# Tuning a helical minibinder against a Flavobacterium BRCT domain-containing protein

The target is a BRCT domain-containing protein from Flavobacterium, possibly just one domain of it: MKLSNKLLSILKSKTELSEQELNNLTEKQGWEIIYSLKPKTEPKIEICFTGFSPTEKNTLIKVAEENNFHIAKSITNNLNFLCCGENAGPAKMKKAEEQNVILLNAEEFQNLIETGEIPQ

The starting design is a 69-residue minibinder: SRRQLALKRLREHKFRVHRMTGKGRLDPRVGEELLEQVERELKTGDPEEVVRRFLERIREAIREYARAQ

This is the structural model for those sequences.
């Protein structure tokens, strides 16, 4: 019922919750709020989509943005994931592998969102 | 470089901590302790080894939380 002093201090520092709202939080709820507040300076995970129709790509991009990914337009050293659709080209996939980019299909991307688990 | 790759993997593993915490599959306090620990260990340790241990600790913490359910 009572929040720990550490959690309470962080919540007061990082949110505009009233004293009444703070008093109604459980410890779990409080930490969930903190974890929903991504640090502004923490680098986002970068993902690029290739080999999808324009409609599919736009849908996937929206999902990725809603889940705090940065959408990369090209394969760079900072790219974490290349999400490959049916029409993904082998040259792009090979370039991604050479730069230590992890390849995903759309199903693996959805699992990454759900669990954070990287395939293989 | 090896350091750059390790740091790239670190960001991916931190993402997993945040996702599992947000889905109620990792204790938020344990998640914060894991994040603090990896940053401390990176100050003096071999980045590849530190990041590998971080992943193993994440896996362990998720398994332990699941057992406690």

The site spans the target's strand residues Phe81 and Ile102, the nearby loop residues Ile45, Phe69, Asn80 and Asn100, and a helix end running into a loop from Leu112 to Ile118. The binder lays its first helix across this surface. All structures and outcomes here are computed, with effects on binding judged from predicted complexes and never measured.

Each step makes one binder mutation in the reference, meaning the best design so far. Target residues are labelled as such, and all others are the binder's.

## The second helix and the middle of the first

Step 1 is L35K, and this variant is predicted to bind more weakly than the starting design. Neither side chain at this second-helix position holds a steady contact with the target. Some first-helix contacts shift, but they offer no clear explanation. Leu35 stays.

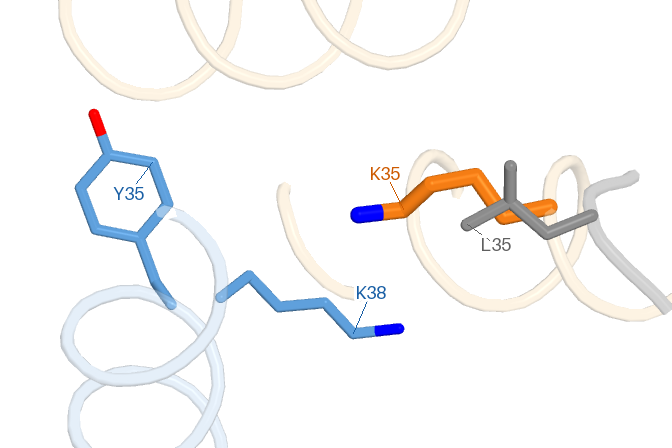
L35K near target Tyr35 and Lys38, with the old side chain gray, the new one orange and target residues blue. The close-ups each come from a single predicted structure, whose polar contacts are dashed; the text goes by what most predictions agree on, which may be fewer bonds.

Step 2 is R16A, and the modelled complex is tighter than the reference. Arg16 lies against target Gly116 and Glu117, forming a salt bridge with the latter. Alanine gives that up and touches target Ile118, while Met20 gains contact with target Gly116. A small side chain may let the helix settle against this loop. R16A is carried forward.

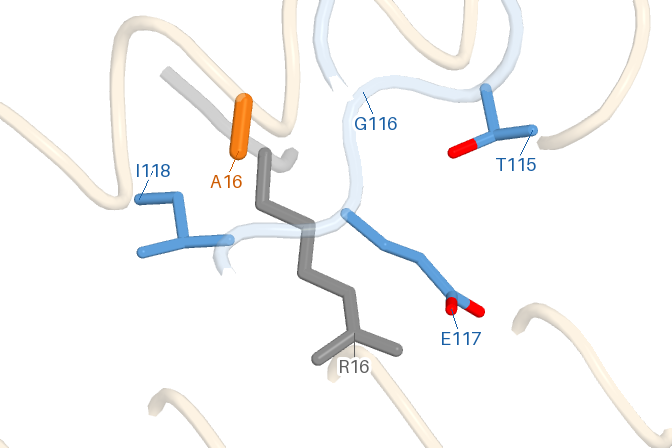
R16A beside target Thr115, Gly116, Glu117 and Ile118.

## Around target Asn80 and Asn100

Step 3, E12W, appears strongly detrimental to predicted binding. Glu12 hydrogen-bonds to target Asn80. Tryptophan trades that for broad hydrophobic contact, including target Ile45, Phe69, Phe81 and Leu112, plus a hydrogen bond to the backbone of target Gly116. However, Lys8 and Arg9 lose their hydrogen bonds to the backbone of target Asn100. The extra packing seems a poor exchange for that polar network, and Glu12 stays.

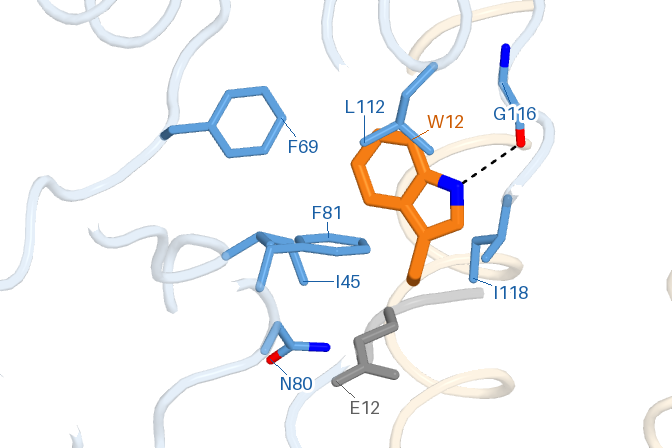
E12W among target Ile45, Phe69, Asn80, Phe81, Leu112, Gly116 and Ile118.

Step 4 is L5M, and here's the deal: it is predicted to bind about the same. Near the start of the first helix, leucine and methionine both rest against target Asn100, apparently doing the same job. The reference keeps Leu5.

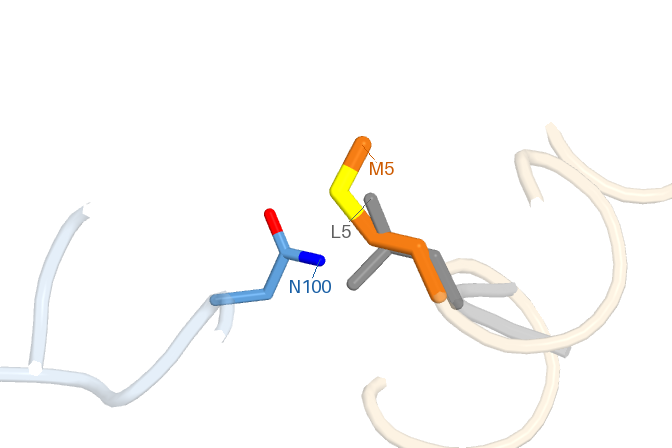
L5M next to target Asn100.

Step 5 is R9S, which is expected to bind far more weakly than the reference. Arg9 hydrogen-bonds to the backbone of target Asn100 and leans on target Ile102. Serine is probably too short for either role, but the variant cannot be placed reliably on the target, so its contacts are unknown. Arg9 stays.

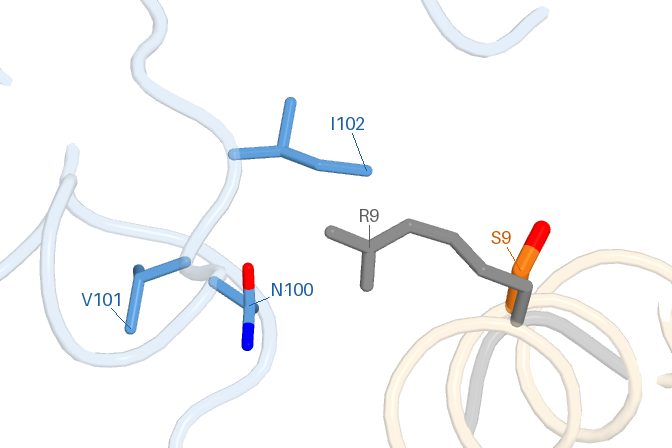
R9S with target Asn100, Val101 and Ile102, the variant laid onto the earlier design's pose.

## Along the first helix

Step 6 is T21S, and the computed complex is about as tight as the reference. At the far end of the helix, both side chains touch target Tyr35, suggesting that threonine's extra methyl adds little. Thr21 is retained.

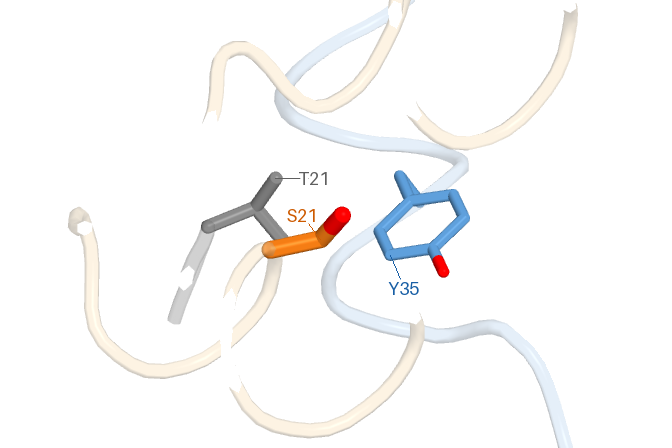
T21S beside target Tyr35.

Step 7, E12L, looks very damaging to modelled binding. Leucine sits against target Ile45, Asn80, Phe81 and Ile102, but its side chain cannot hydrogen-bond. As with tryptophan, Lys8 and Arg9 let go of the backbone of target Asn100, so the trouble is probably more than tryptophan's bulk. The mutation is dropped.

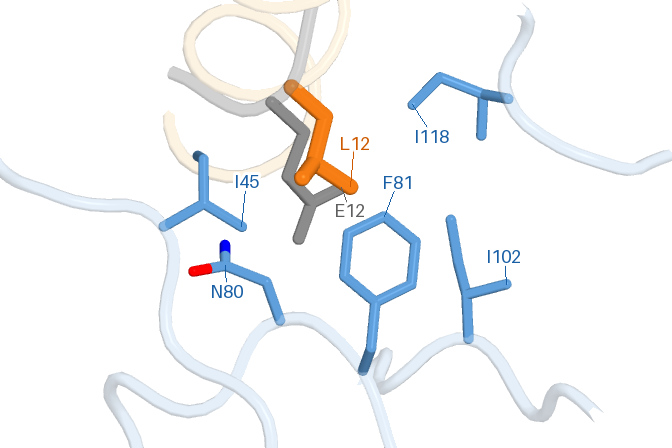
E12L among target Ile45, Asn80, Phe81, Ile102 and Ile118.

Step 8 is H13W, and the short version is that predicted binding hardly changes. His13 only grazes target Ile118, whereas the larger tryptophan ring makes real contact. Elsewhere, Arg11 gains a hydrogen bond to the backbone of target Lys44 and Thr21 leaves target Tyr35. With no net benefit, His13 stays.

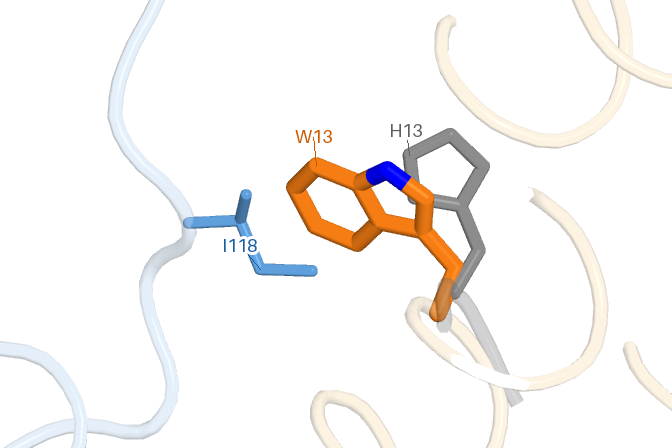
H13W next to target Ile118.

## The target's helix end, Leu112 to Ile118

Step 9 is M20H, a variant expected to bind much more weakly than the reference. Met20 lies along target Gly116 and Glu117. Histidine instead touches target Thr115 and hydrogen-bonds to its backbone and to target Glu117, while Ala16 loses target Ile118 and Arg25 loses target Thr115. A rigid polar ring may fit this turn poorly despite its new bonds. Met20 stays.

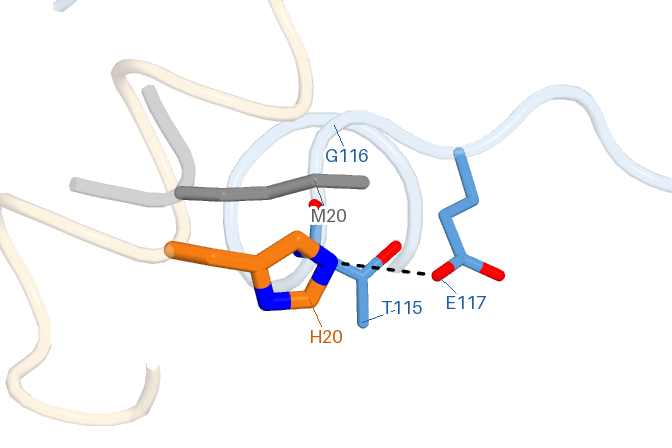
M20H beside target Thr115, Gly116 and Glu117.

Step 10 is M20L, and the predicted complex is less tight than the reference. Leucine keeps the position hydrophobic but moves its contact from target Gly116 and Glu117 to target Thr115, and Ala16 again loses target Ile118. That suggests shape matters here, with a branched chain following the turn less well. It is not kept.

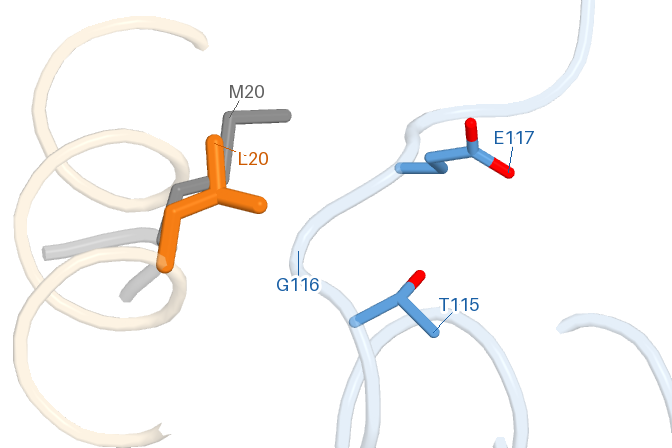
M20L beside target Thr115, Gly116 and Glu117.

Step 11, R19M, appears beneficial to computed binding. Arg19 hydrogen-bonds to target Asn67 and the backbone of target Ile113. Methionine gives up those bonds, still touches both residues, and swaps contact with target Gly116 for target Leu112. Glu12 also regains contact with target Phe81. This partly hydrophobic patch plausibly prefers a neutral chain to a charge that must shed water. R19M joins R16A in the reference.

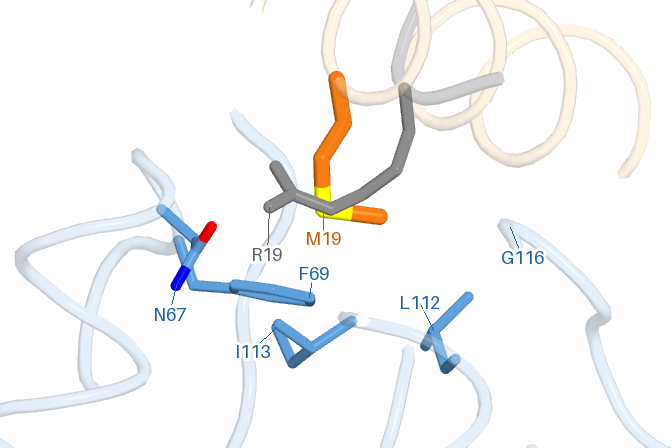
R19M among target Asn67, Phe69, Leu112, Ile113 and Gly116.

Step 12 tries M20L on this new reference, and the upshot is worse predicted binding. Met20 now spans target Glu114, Thr115 and Gly116, while leucine fails to reach target Glu114. This again fits a preference for a long, flexible chain, and Met20 remains.

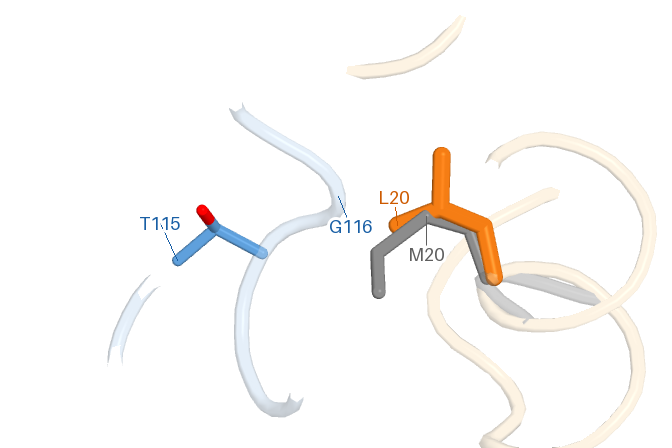
M20L with target Thr115 and Gly116, the old binder laid onto the new pose.

Step 13 is R59Y, expected to bind on par with the reference. From the third helix, Arg59 forms a salt bridge with target Glu117. Tyrosine rests against that glutamate and hydrogen-bonds to the backbone of target Ile118, while His13 and Ala16 lose contacts with the same loop. The changes seem to cancel, and Arg59 stays.

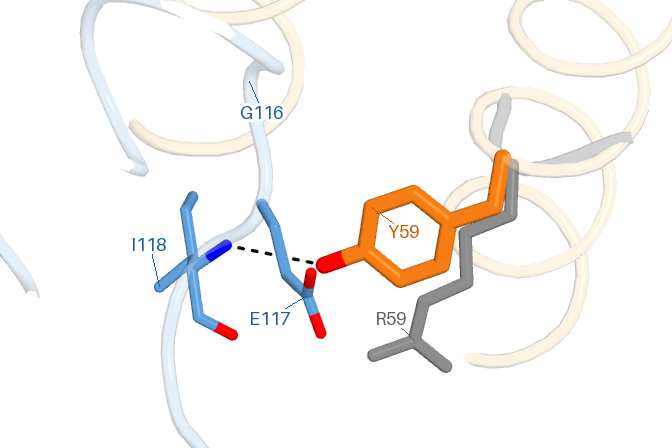
R59Y with target Gly116, Glu117 and Ile118, the old binder laid onto the new pose.

## Beside the target's strands

Step 14 is R9V, and the modelled complex is looser than the reference. Valine makes no lasting contact, so the hydrogen bond to target Asn100 and the contact with target Ile102 both go. Lys8 also loses its bond to the backbone of target Gln99. As with serine, lack of reach is a likely factor, and the mutation is discarded.

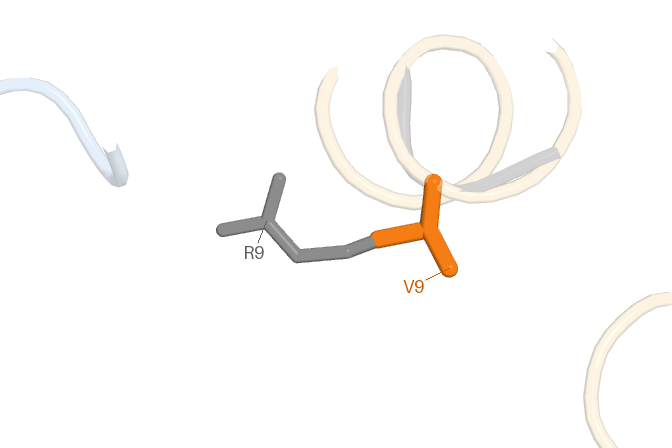
R9V with the old binder laid onto the new pose and no target residue close enough to draw.

Step 15 repeats E12L, now alongside Met19, and it appears detrimental to predicted binding. Leucine contacts target Ile45, Asn80, Phe81 and Ile118 but forfeits glutamate's hydrogen bond. Lys8 loses its bonds to the backbone of target Leu79 and Asn100, and Arg9 switches from the backbone of target Asn100 to that of target Pro119. The new contacts apparently do not compensate, so Glu12 stays.

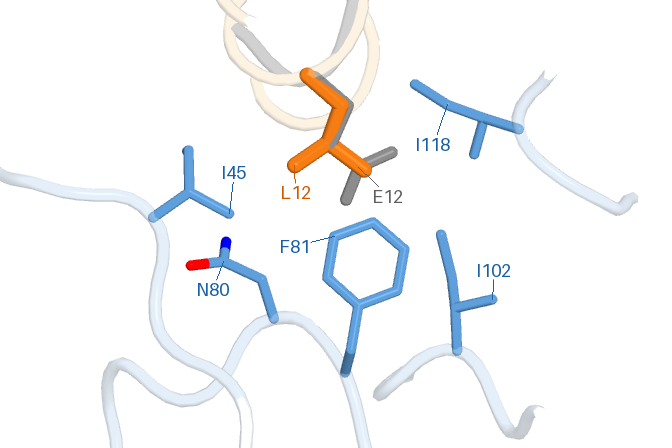
E12L with target Ile45, Asn80, Phe81, Ile102 and Ile118, the old binder laid onto the new pose.

Step 16 is E12M, and here's how it goes: predicted binding is far worse. Methionine touches target Asn80, Phe81 and Ile102, but glutamate's hydrogen bond disappears, as does the one from Arg9 to target Asn100. Even a flexible hydrophobic chain seems unable to support this network, and it is set aside.

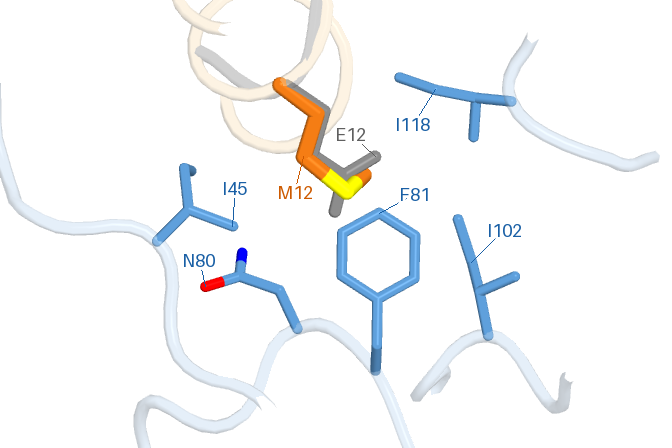
E12M with target Ile45, Asn80, Phe81, Ile102 and Ile118, the old binder laid onto the new pose.

Step 17 is E12D, which is predicted to bind more weakly than the reference. Aspartate keeps the charge, the hydrogen bond to target Asn80 and the contact with target Phe81, but no longer nestles against the asparagine. Glutamate's extra methylene therefore seems useful too, and Glu12 is retained.

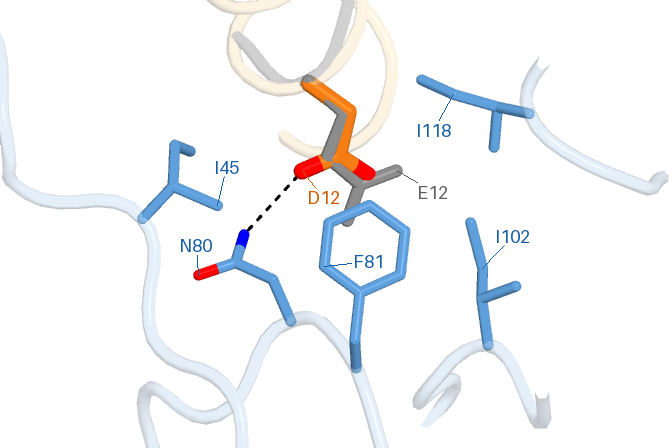
E12D with target Ile45, Asn80, Phe81, Ile102 and Ile118, the old binder laid onto the new pose.

## The ends of the binding helix

Step 18 is K23R, and the computed complex holds about as tightly as the reference. Lys23 hydrogen-bonds to target Asn67 and touches target Ile113. Arginine does the same, adding a bond to the backbone of target Ile113 and a salt bridge with target Glu114. Competition from water may make these additions worth little at the rim. Lys23 stays.

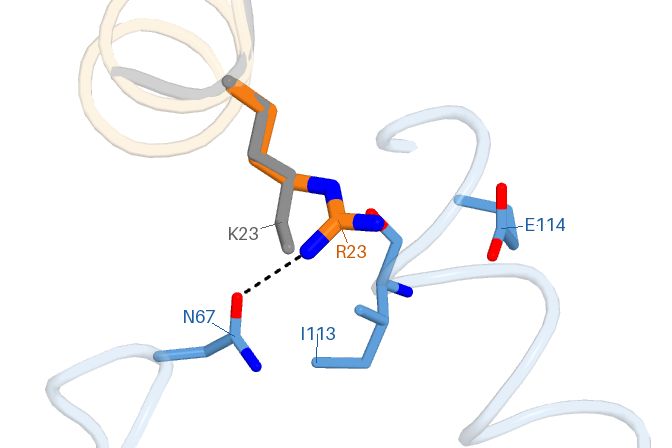
K23R with target Asn67, Ile113 and Glu114, the old binder laid onto the new pose.

Step 19, R9F, appears highly detrimental to modelled binding. Phenylalanine finds no stable contact to replace arginine's hold on target Asn100 and Ile102, and Lys8 loses its bond to the backbone of target Gln99. Taken with serine and valine, this suggests the position needs both reach and a hydrogen-bond donor. Arg9 stays.

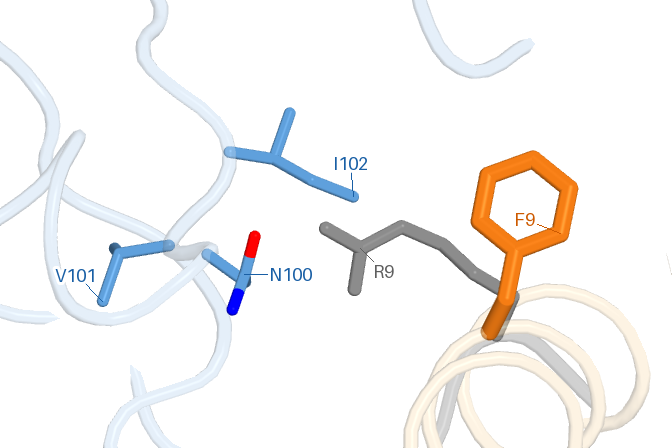
R9F near target Asn100, Val101 and Ile102.

## The whole interface

The best design carries R16A and R19M. It is predicted to bind far better than the start, and its interface is modelled with confidence.

Its sequence is: SRRQLALKRLREHKFAVHMMTGKGRLDPRVGEELLEQVERELKTGDPEEVVRRFLERIREAIREYARAQ

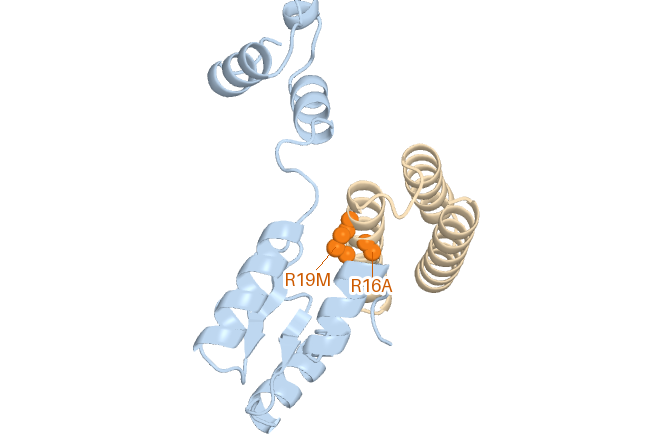
The final complex, with the target pale blue, the binder pale orange and the R16A and R19M side chains as orange spheres.

The predictions favor a binding helix with a polar anchor toward one end. Lys8 and Arg9 donate hydrogen bonds to the backbone around target Asn100, while Glu12 bonds to target Asn80. Keep arginine at 9, where short and aromatic replacements fare worse. Keep glutamate at 12 as well: aspartate falls short, and every hydrophobic replacement tried disrupts the anchor, however inviting target Phe81 and its neighbors look.

Further along, the predictions favor nonpolar side chains: a small alanine at 16 against the target's loop, methionine at 19 against target Leu112 and Ile113, and methionine rather than leucine or histidine at 20, along target Glu114 to Gly116. Phe15 lies against target Ile45 and Phe69, though no mutation tests its importance.

Positions 5, 13, 21, 23 and 59 each tolerate the one replacement tried, whereas lysine at 35 is disfavored even without a steady target contact. Above all, the predictions argue against adding contacts at the expense of the polar anchor or the fit around the target's helix end.